Mutational analysis of a nanobody designed against a DUF4160 domain-containing protein

The target was a bacterial DUF4160 domain-containing protein.

Target sequence: MPKISEFFGIRIFMYWNDHNPPHFHAEYNDLKALISIQDGVVIEGMLPNRQLKLVLAWCEIHKSELMENWLIAEQHGEIHKIKPLQ

Starting nanobody (the binder, numbered sequentially): QVQLVESGGGMVQPGGSLRLSCAASGFTDGIYMMSWVRRAPGKGPEWVSDILVQYGLTYYADSVKGRFTISRDNAKNTLYLQMNSLKPEDTALYYCVKDDLSSEDSEESWGQGTQVTVSS

Computed backbone of the complex, before any changes:
């Protein structure tokens, strides 16, 4: 399970393969959420409000890189790390 | 402690413009969302616009998009809301809000508000 970023206690993962829409996983403590890359919304799960705002902002900033990683993952390529919020 | 002071409100005719200011102080390290929120007479708070300070990302409610512009002067630590093409429904008390998204224990900070009245 490749971790592609980490910031403020939030861990970001992207898996090889596939269910649409394009998304990534965010984890904070025991909470997990799936985030739609293109829509910038929670598809499944939940995060606390403050952490969700950080994740959605990070998603917007890195949307092109996230979509590139998604396409790489669909081709079973090596997913790249993305710069964290600082 | 309370570090947000709004100004620039007033009375204006429909179609007119105003620029609101929010003087902010006490920024520390972190990622901040700054916002304008308004409260019309007899109604609850309505979100107007956000800016993610460190990255300059801006967001607008549909009701104000294309008419209002949020911006910030980093040198002066001042948040602005340029309001053009004002309508009577924009009449409200406008609050400046600061939220430190990088701190688990932080609470939103609110200013006292500045009144905007749009009428003939």
């Amino acid at each position: 399970m490749p971790k592609i970023s980490e910031f403020f206690g939030i861990r970001i993962f992207m898996y090889w393969n596939d269910h649409n829409p394009p998304h990534f996983h965010a984890e904070y403590n025991d909470l997990k959420a799936l985030i739609s890359i293109q829509d910038g919304v929670v598809i499944e799960g939940m995060l606390p409000n403050r952490q969700l705002k950080l994740v959605l902002a990070w998603c917007e900033i890195h949307k092109s890189e996230l979509m590139e990683n998604w396409l790489i993952a669909e081709q079973h390529g090596e997913i790249h790390k993305i710069k964290p919020l600082q | 402690q309370v570090q947000l002071v709004e100004s620039g409100g007033g009375m204006v005719q429909p179609g007119g413009s105003l620029r609101l200011s929010c003087a902010a102080s006490g920024f520390t390290d972190g990622i901040y969302m700054m916002s304008w929120v308004r409260r019309a007479p007899g109604k609850g708070p309505e979100w107007v616009s956000d800016i993610l300070v460190q990255y300059g990302l801006t967001y607008y409610a549909d009701s104000v998009k294309g008419r209002f512009t949020i911006s910030r002067d980093n040198a002066k630590n001042t948040l602005y809301l340029q309001m053009n093409s004002l309508k009577p429904e924009d009449t409200a008390l406008y609050y400046c809000v600061k939220d430190d998204l990088s701190s688990e224990d932080s609470e939103e900070s609110w200013g006292q508000g500045t009144q905007v009245t749009v009428s003939s």

All structures and binding effects described here were predicted by computation, and none was measured.

Trial 1. Leu101Val, in CDR3, was predicted to be deleterious, and the starting design remained the parent sequence. Neither version could be placed reliably on the target, so no contacts were available to explain the result. Valine is hydrophobic like leucine, but it is shorter and branches closer to the backbone.

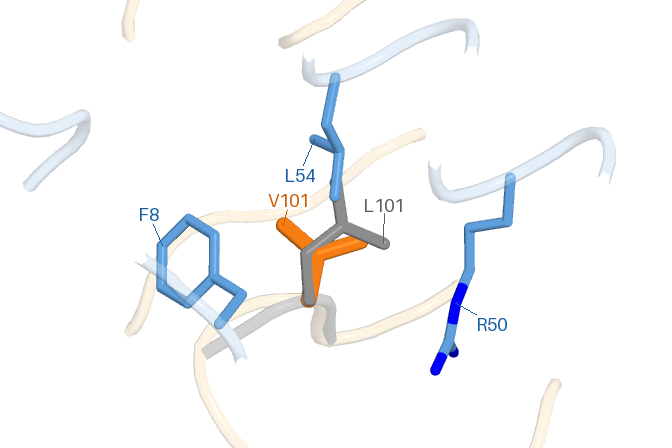
Leu101Val with target Phe8, Arg50 and Leu54, the old binder superimposed on the new pose (old side chain gray, new side chain orange, target residues blue). The close-ups each come from a single predicted structure, whose polar contacts are dashed; the text follows the consensus of the predictions, so the two can differ.

Trial 2. Leu57Phe, in CDR2, ranked higher and became the parent sequence. Whereas the starting design had no well-defined binding mode, the mutant settled against a helical part of the target, with Phe57 resting on target Ala57, Glu60 and Ile61. The small alanine probably left room for a broad aromatic ring, which could cover this patch more fully than leucine.

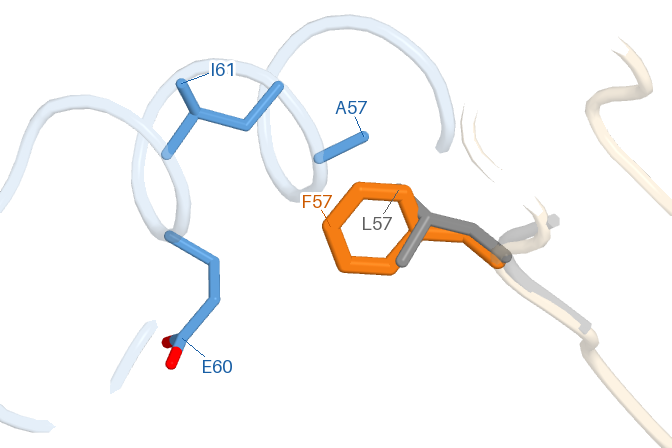
Leu57Phe with target Ala57, Glu60 and Ile61, the old binder superimposed on the new pose.

Trial 3. Tyr59Gln+Leu101Ala, in CDR2 and CDR3, came out behind in the prediction and was discarded. In the parent sequence, Tyr59 lay against target Lys53 and hydrogen-bonded to its backbone, while Leu101 contacted target Arg50 and Leu54. The mutant could no longer be positioned with confidence. Both mutations removed nonpolar surface, a plausible cause, but their effects could not be separated.

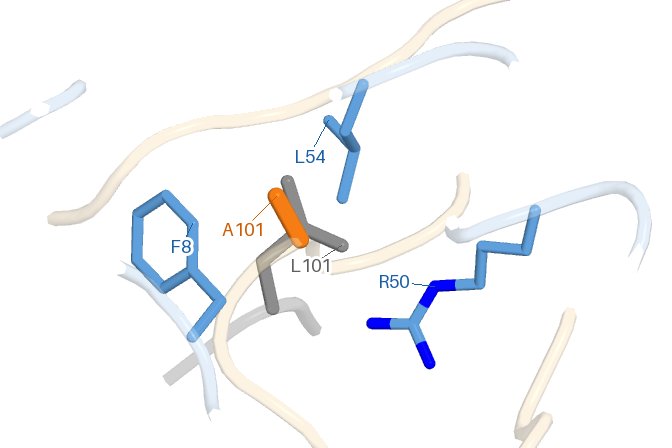
Leu101Ala with target Phe8, Arg50 and Leu54.

Trial 4. With Gln54Lys in CDR2, the nanobody was expected to be a stronger binder, and the mutation was kept. Gln54 had only grazed target Gln86, whereas Lys54 lay along it and hydrogen-bonded to its backbone. Elsewhere, binder Leu101 lost contact with target Arg50. Because Gln86 ended the modelled target chain, lysine may have benefited from both its longer reach and an attraction to the terminal carboxylate.

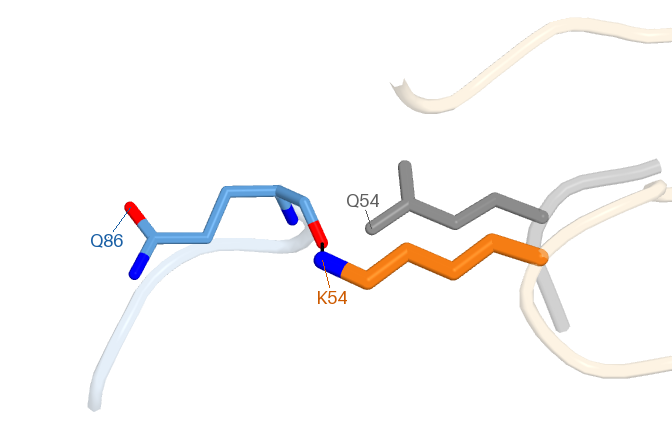
Gln54Lys with target Gln86.

Trial 5. Met33Phe+Asp105Pro was predicted to be beneficial, and both mutations entered the parent sequence. In CDR1, the marginal contact of Met33 with target Leu54 gave way to packing of Phe33 against target Lys53 and Leu54. An aromatic ring suits a surface formed by leucine and the aliphatic stem of lysine. Neither residue at CDR3 position 105 made a persistent contact, but proline could have restrained the loop, so either mutation may have contributed.

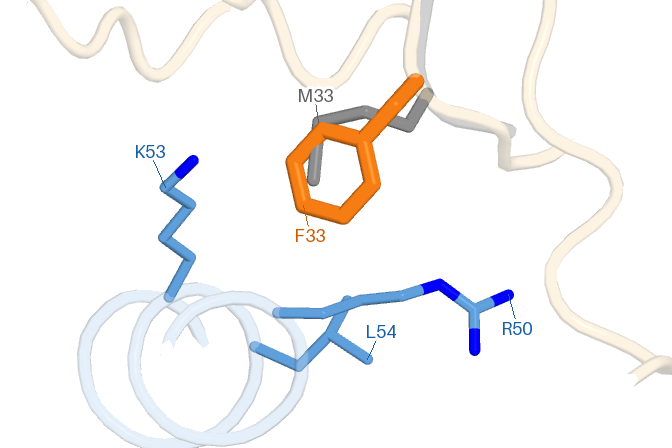
Met33Phe with target Arg50, Lys53 and Leu54.

Trial 6. Ile31Leu+Ser102Asp was predicted to be neutral and was not adopted. At CDR1 position 31, leucine met target Phe8, Leu85 and Gln86 just as isoleucine had, suggesting that either aliphatic side chain could fill this largely hydrophobic site. In CDR3, Ser102 had brushed target Arg50, and Asp102 made a similarly faint contact with target Phe8.

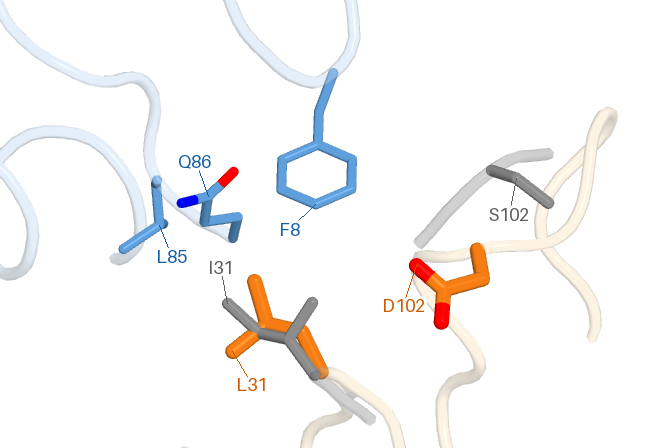
Ile31Leu+Ser102Asp with target Phe8, Leu85 and Gln86.

Trial 7. Leu101Asp made the nanobody far less likely to bind, by the model, and was rejected. Leu101 had sat against target Phe8 and Leu54. Aspartate instead contacted target Arg50 and formed a salt bridge with it, while binder Trp47 parted from target Lys53. The new charge pair apparently could not repay the lost hydrophobic packing. Together with the valine result, this suggested a need for both the nonpolar character and the reach of leucine.

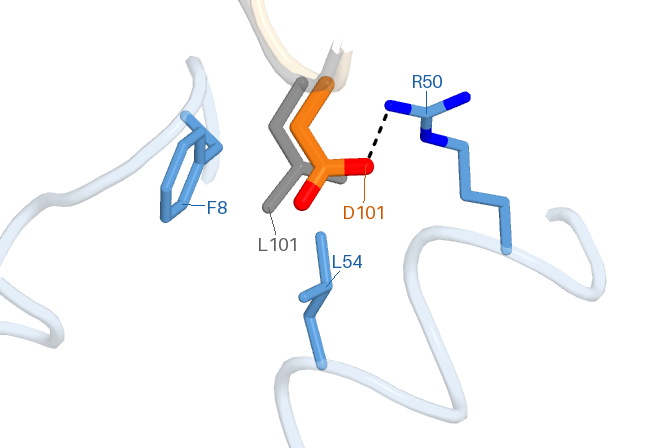
Leu101Asp with target Phe8, Arg50 and Leu54.

Trial 8. Ser106Trp, in CDR3, ranked lower than the parent sequence and was dropped. Ser106 had no lasting contact with the target. In the mutant, both Trp106 and binder Phe33 leaned on target Arg50, but the hydrogen bond between that arginine and the backbone of binder Asp100 disappeared. The bulky indole may have disturbed the fit of the loop around the arginine, outweighing the added packing.

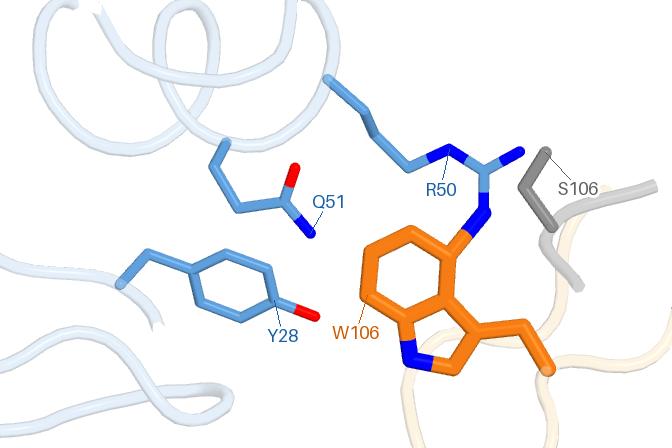
Ser106Trp with target Tyr28, Arg50 and Gln51, the old binder superimposed on the new pose.

Trial 9. The CDR1 mutant Ile31Thr was expected to be a weaker binder, so isoleucine stayed. Threonine still touched target Phe8 and gained a hydrogen bond to the backbone of target Gln86, but gave up the packing of isoleucine against target Leu85 and Gln86. Binder Phe33 and Leu101 also picked up contacts with target Arg50. Nonpolar bulk thus seemed to be worth more at position 31 than an extra hydrogen bond.

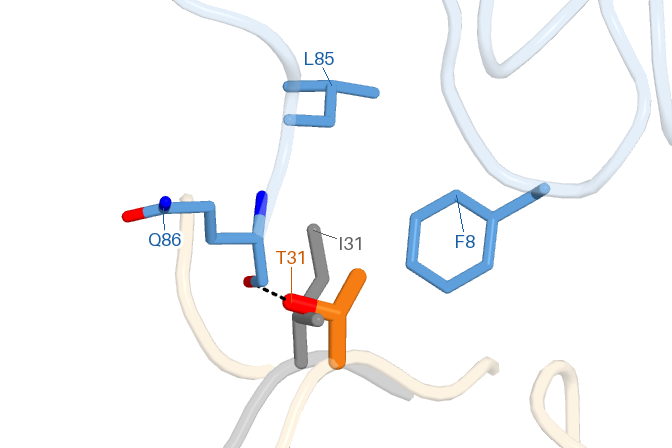
Ile31Thr with target Phe8, Leu85 and Gln86.

Trial 10. Glu107Leu, in CDR3, came out about level in the prediction, leaving the parent sequence unchanged. Neither side chain engaged the target consistently, which probably explained why exchanging a charge for a hydrophobic group mattered so little.

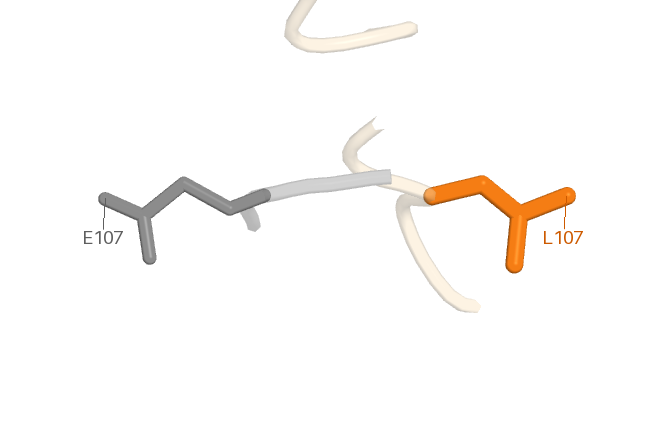
Glu107Leu, the old binder superimposed on the new pose, with no target residue near enough to be drawn.

Trial 11. Tyr55Gln, in CDR2, was predicted to be strongly deleterious and was not kept. Tyr55 had packed against target Ile61 and Leu85 and hydrogen-bonded to the backbone of target Gln86. Glutamine preserved the hydrogen bond but not the packing. The neighboring binder Lys54 also lost its hold on target Gln86, although binder Leu101 gained contact with target Arg50. The aromatic ring therefore appeared to be the important feature, covering hydrophobic surface and perhaps helping to position Lys54.

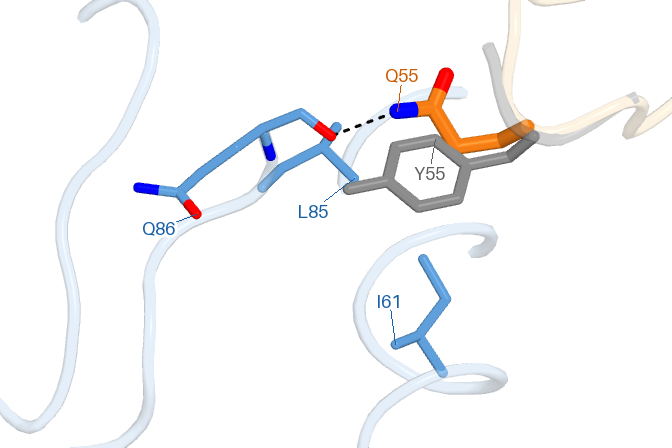
Tyr55Gln with target Ile61, Leu85 and Gln86.

Trial 12. Phe57Met+Tyr59Glu, both in CDR2, ranked far lower and was discarded. The parent sequence had set Phe57 on target Ala57, Glu60 and Ile61, with Tyr59 against target Lys53 and hydrogen-bonded to its backbone. Without the two rings, no reliable binding mode was found, despite the possibility of pairing glutamate with that lysine. The mutations were not tested separately, but the result agreed with trials 2 and 3 in suggesting a preference for aromatic residues along this helix.

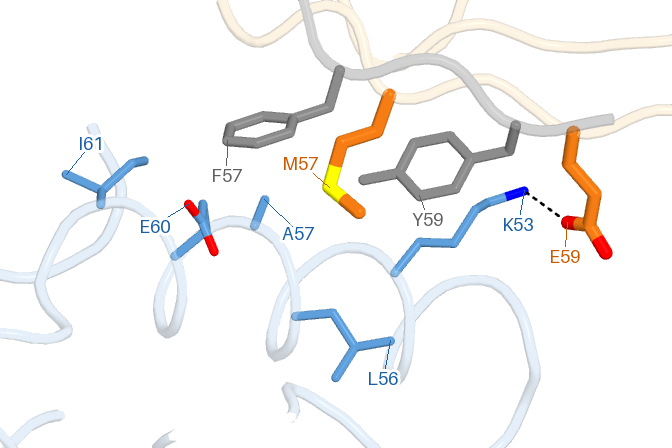
Phe57Met+Tyr59Glu with target Lys53, Leu56, Ala57, Glu60 and Ile61.

Trial 13. Met34Leu+Glu104Pro, in CDR1 and CDR3, came out ahead in the prediction and became the parent sequence. Position 34 had no stable target contact before or after, and Pro104 gave up the hydrogen bond of Glu104 to target Tyr28 without replacing it. The gains lay elsewhere: binder Ser103 packed against target Phe8 and hydrogen-bonded to its backbone, and binder Asp50 met target Lys53. Binder Trp47 lost contact with that lysine, and the backbone of binder Asp100 lost its hydrogen bond to target Arg50. Proline may have reshaped CDR3 favorably, although an internal effect of Leu34 could not be excluded.

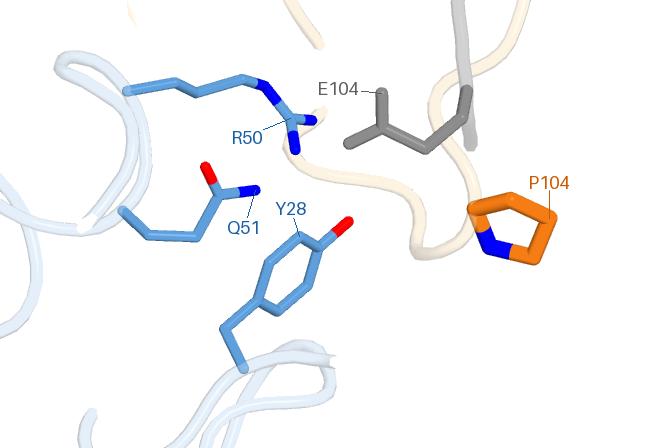
Glu104Pro with target Tyr28, Arg50 and Gln51.

Trial 14. Glu107His was about as likely to bind as the parent sequence, by the model, and was not carried forward. Like glutamate and leucine, histidine made no sustained target contact, supporting the view that this CDR3 position lay outside the interface.

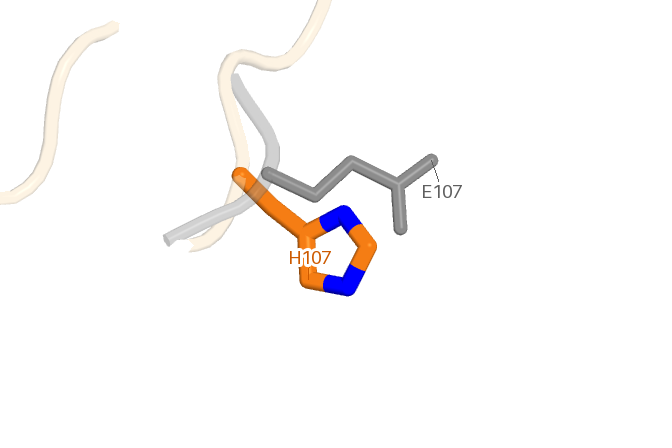
Glu107His, with no target residue near enough to be drawn.

Trial 15. Lys54Asn+Pro105Asp was expected to give a much weaker binder and was rejected. The shorter, uncharged Asn54 lost both the packing and the hydrogen bond of lysine with target Gln86. Pro105 had by now come to rest on target Arg50, a contact that aspartate did not maintain. Also lost were the hydrogen bonds of binder Ser102 with target Arg50 and of binder Ser103 with target Phe8, while binder Trp47 replaced binder Asp50 against target Lys53. Both CDR2 and CDR3 were thus disturbed, and the decline could not be assigned to one mutation.

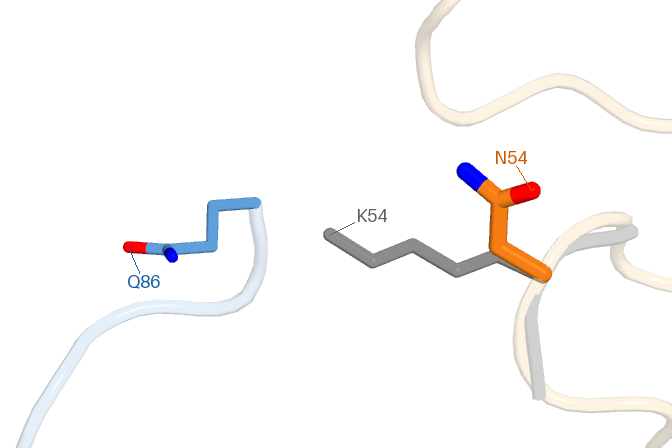
Lys54Asn with target Gln86.

Trial 16. Ser102Glu, in CDR3, was predicted to be neutral, and the parent sequence was retained. The backbone of Ser102 had hydrogen-bonded to target Arg50. In the mutant, binder Leu101 took over that role and Glu102 lay against target Phe8. Binder Ser103 lost its contacts with that phenylalanine, and binder Leu52 left target Leu54. The gains and losses appeared roughly to cancel.

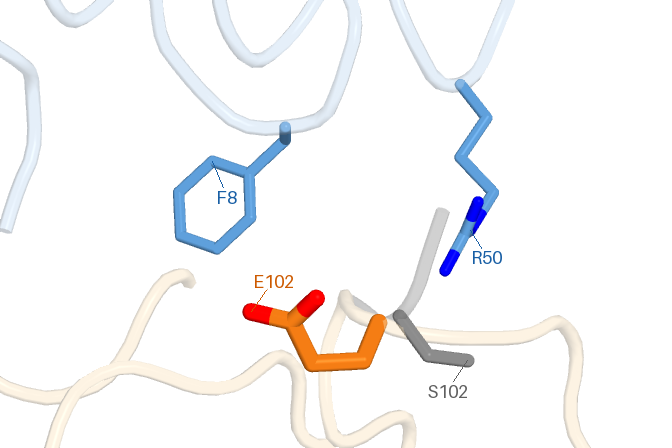
Ser102Glu with target Phe8 and Arg50.

The best design was that of trial 13, carrying Met33Phe+Met34Leu+Gln54Lys+Leu57Phe+Glu104Pro+Asp105Pro. It ranked far higher than the starting nanobody, and its interface was predicted with confidence.

Final sequence: QVQLVESGGGMVQPGGSLRLSCAASGFTDGIYFLSWVRRAPGKGPEWVSDILVKYGFTYYADSVKGRFTISRDNAKNTLYLQMNSLKPEDTALYYCVKDDLSSPPSEESWGQGTQVTVSS

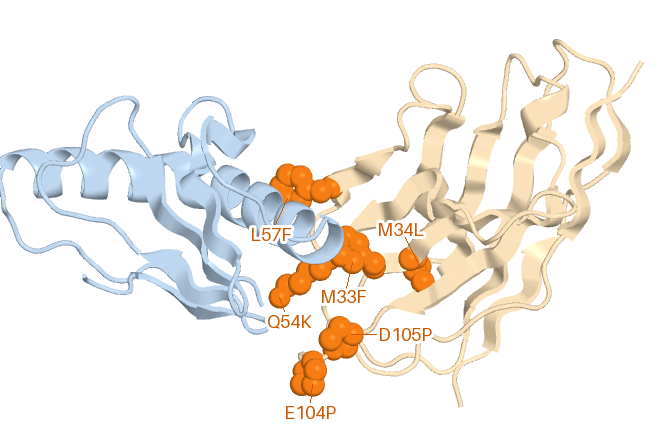
The whole final complex, with the target in pale blue, the binder in pale orange and side chains that differ from the start as orange spheres.

Overall, the predictions favored aromatic residues along the target helix: binder Phe33 on target Lys53 and Leu54, Tyr55 on target Ile61 and the nearby Leu85, Phe57 on target Ala57, Glu60 and Ile61, and Tyr59 on target Lys53. They favored large aliphatic side chains beside target Phe8, with isoleucine or leucine at binder position 31 and leucine at 101, as well as a lysine at 54 to reach target Gln86. Salt bridges from binder Asp50 to target Lys53 and from binder Asp99 to target Arg50 supplemented this packing, though neither aspartate was mutated. Prolines at binder positions 104 and 105 accompanied predicted gains, as did Phe33 and Leu34, but each was introduced as one of a pair. Positions 102 and 107 tolerated the replacements tried. The predictions disfavored tryptophan at binder position 106 and, above all, smaller or more polar replacements for the hydrophobic contact residues, even when these offered a hydrogen bond or a salt bridge.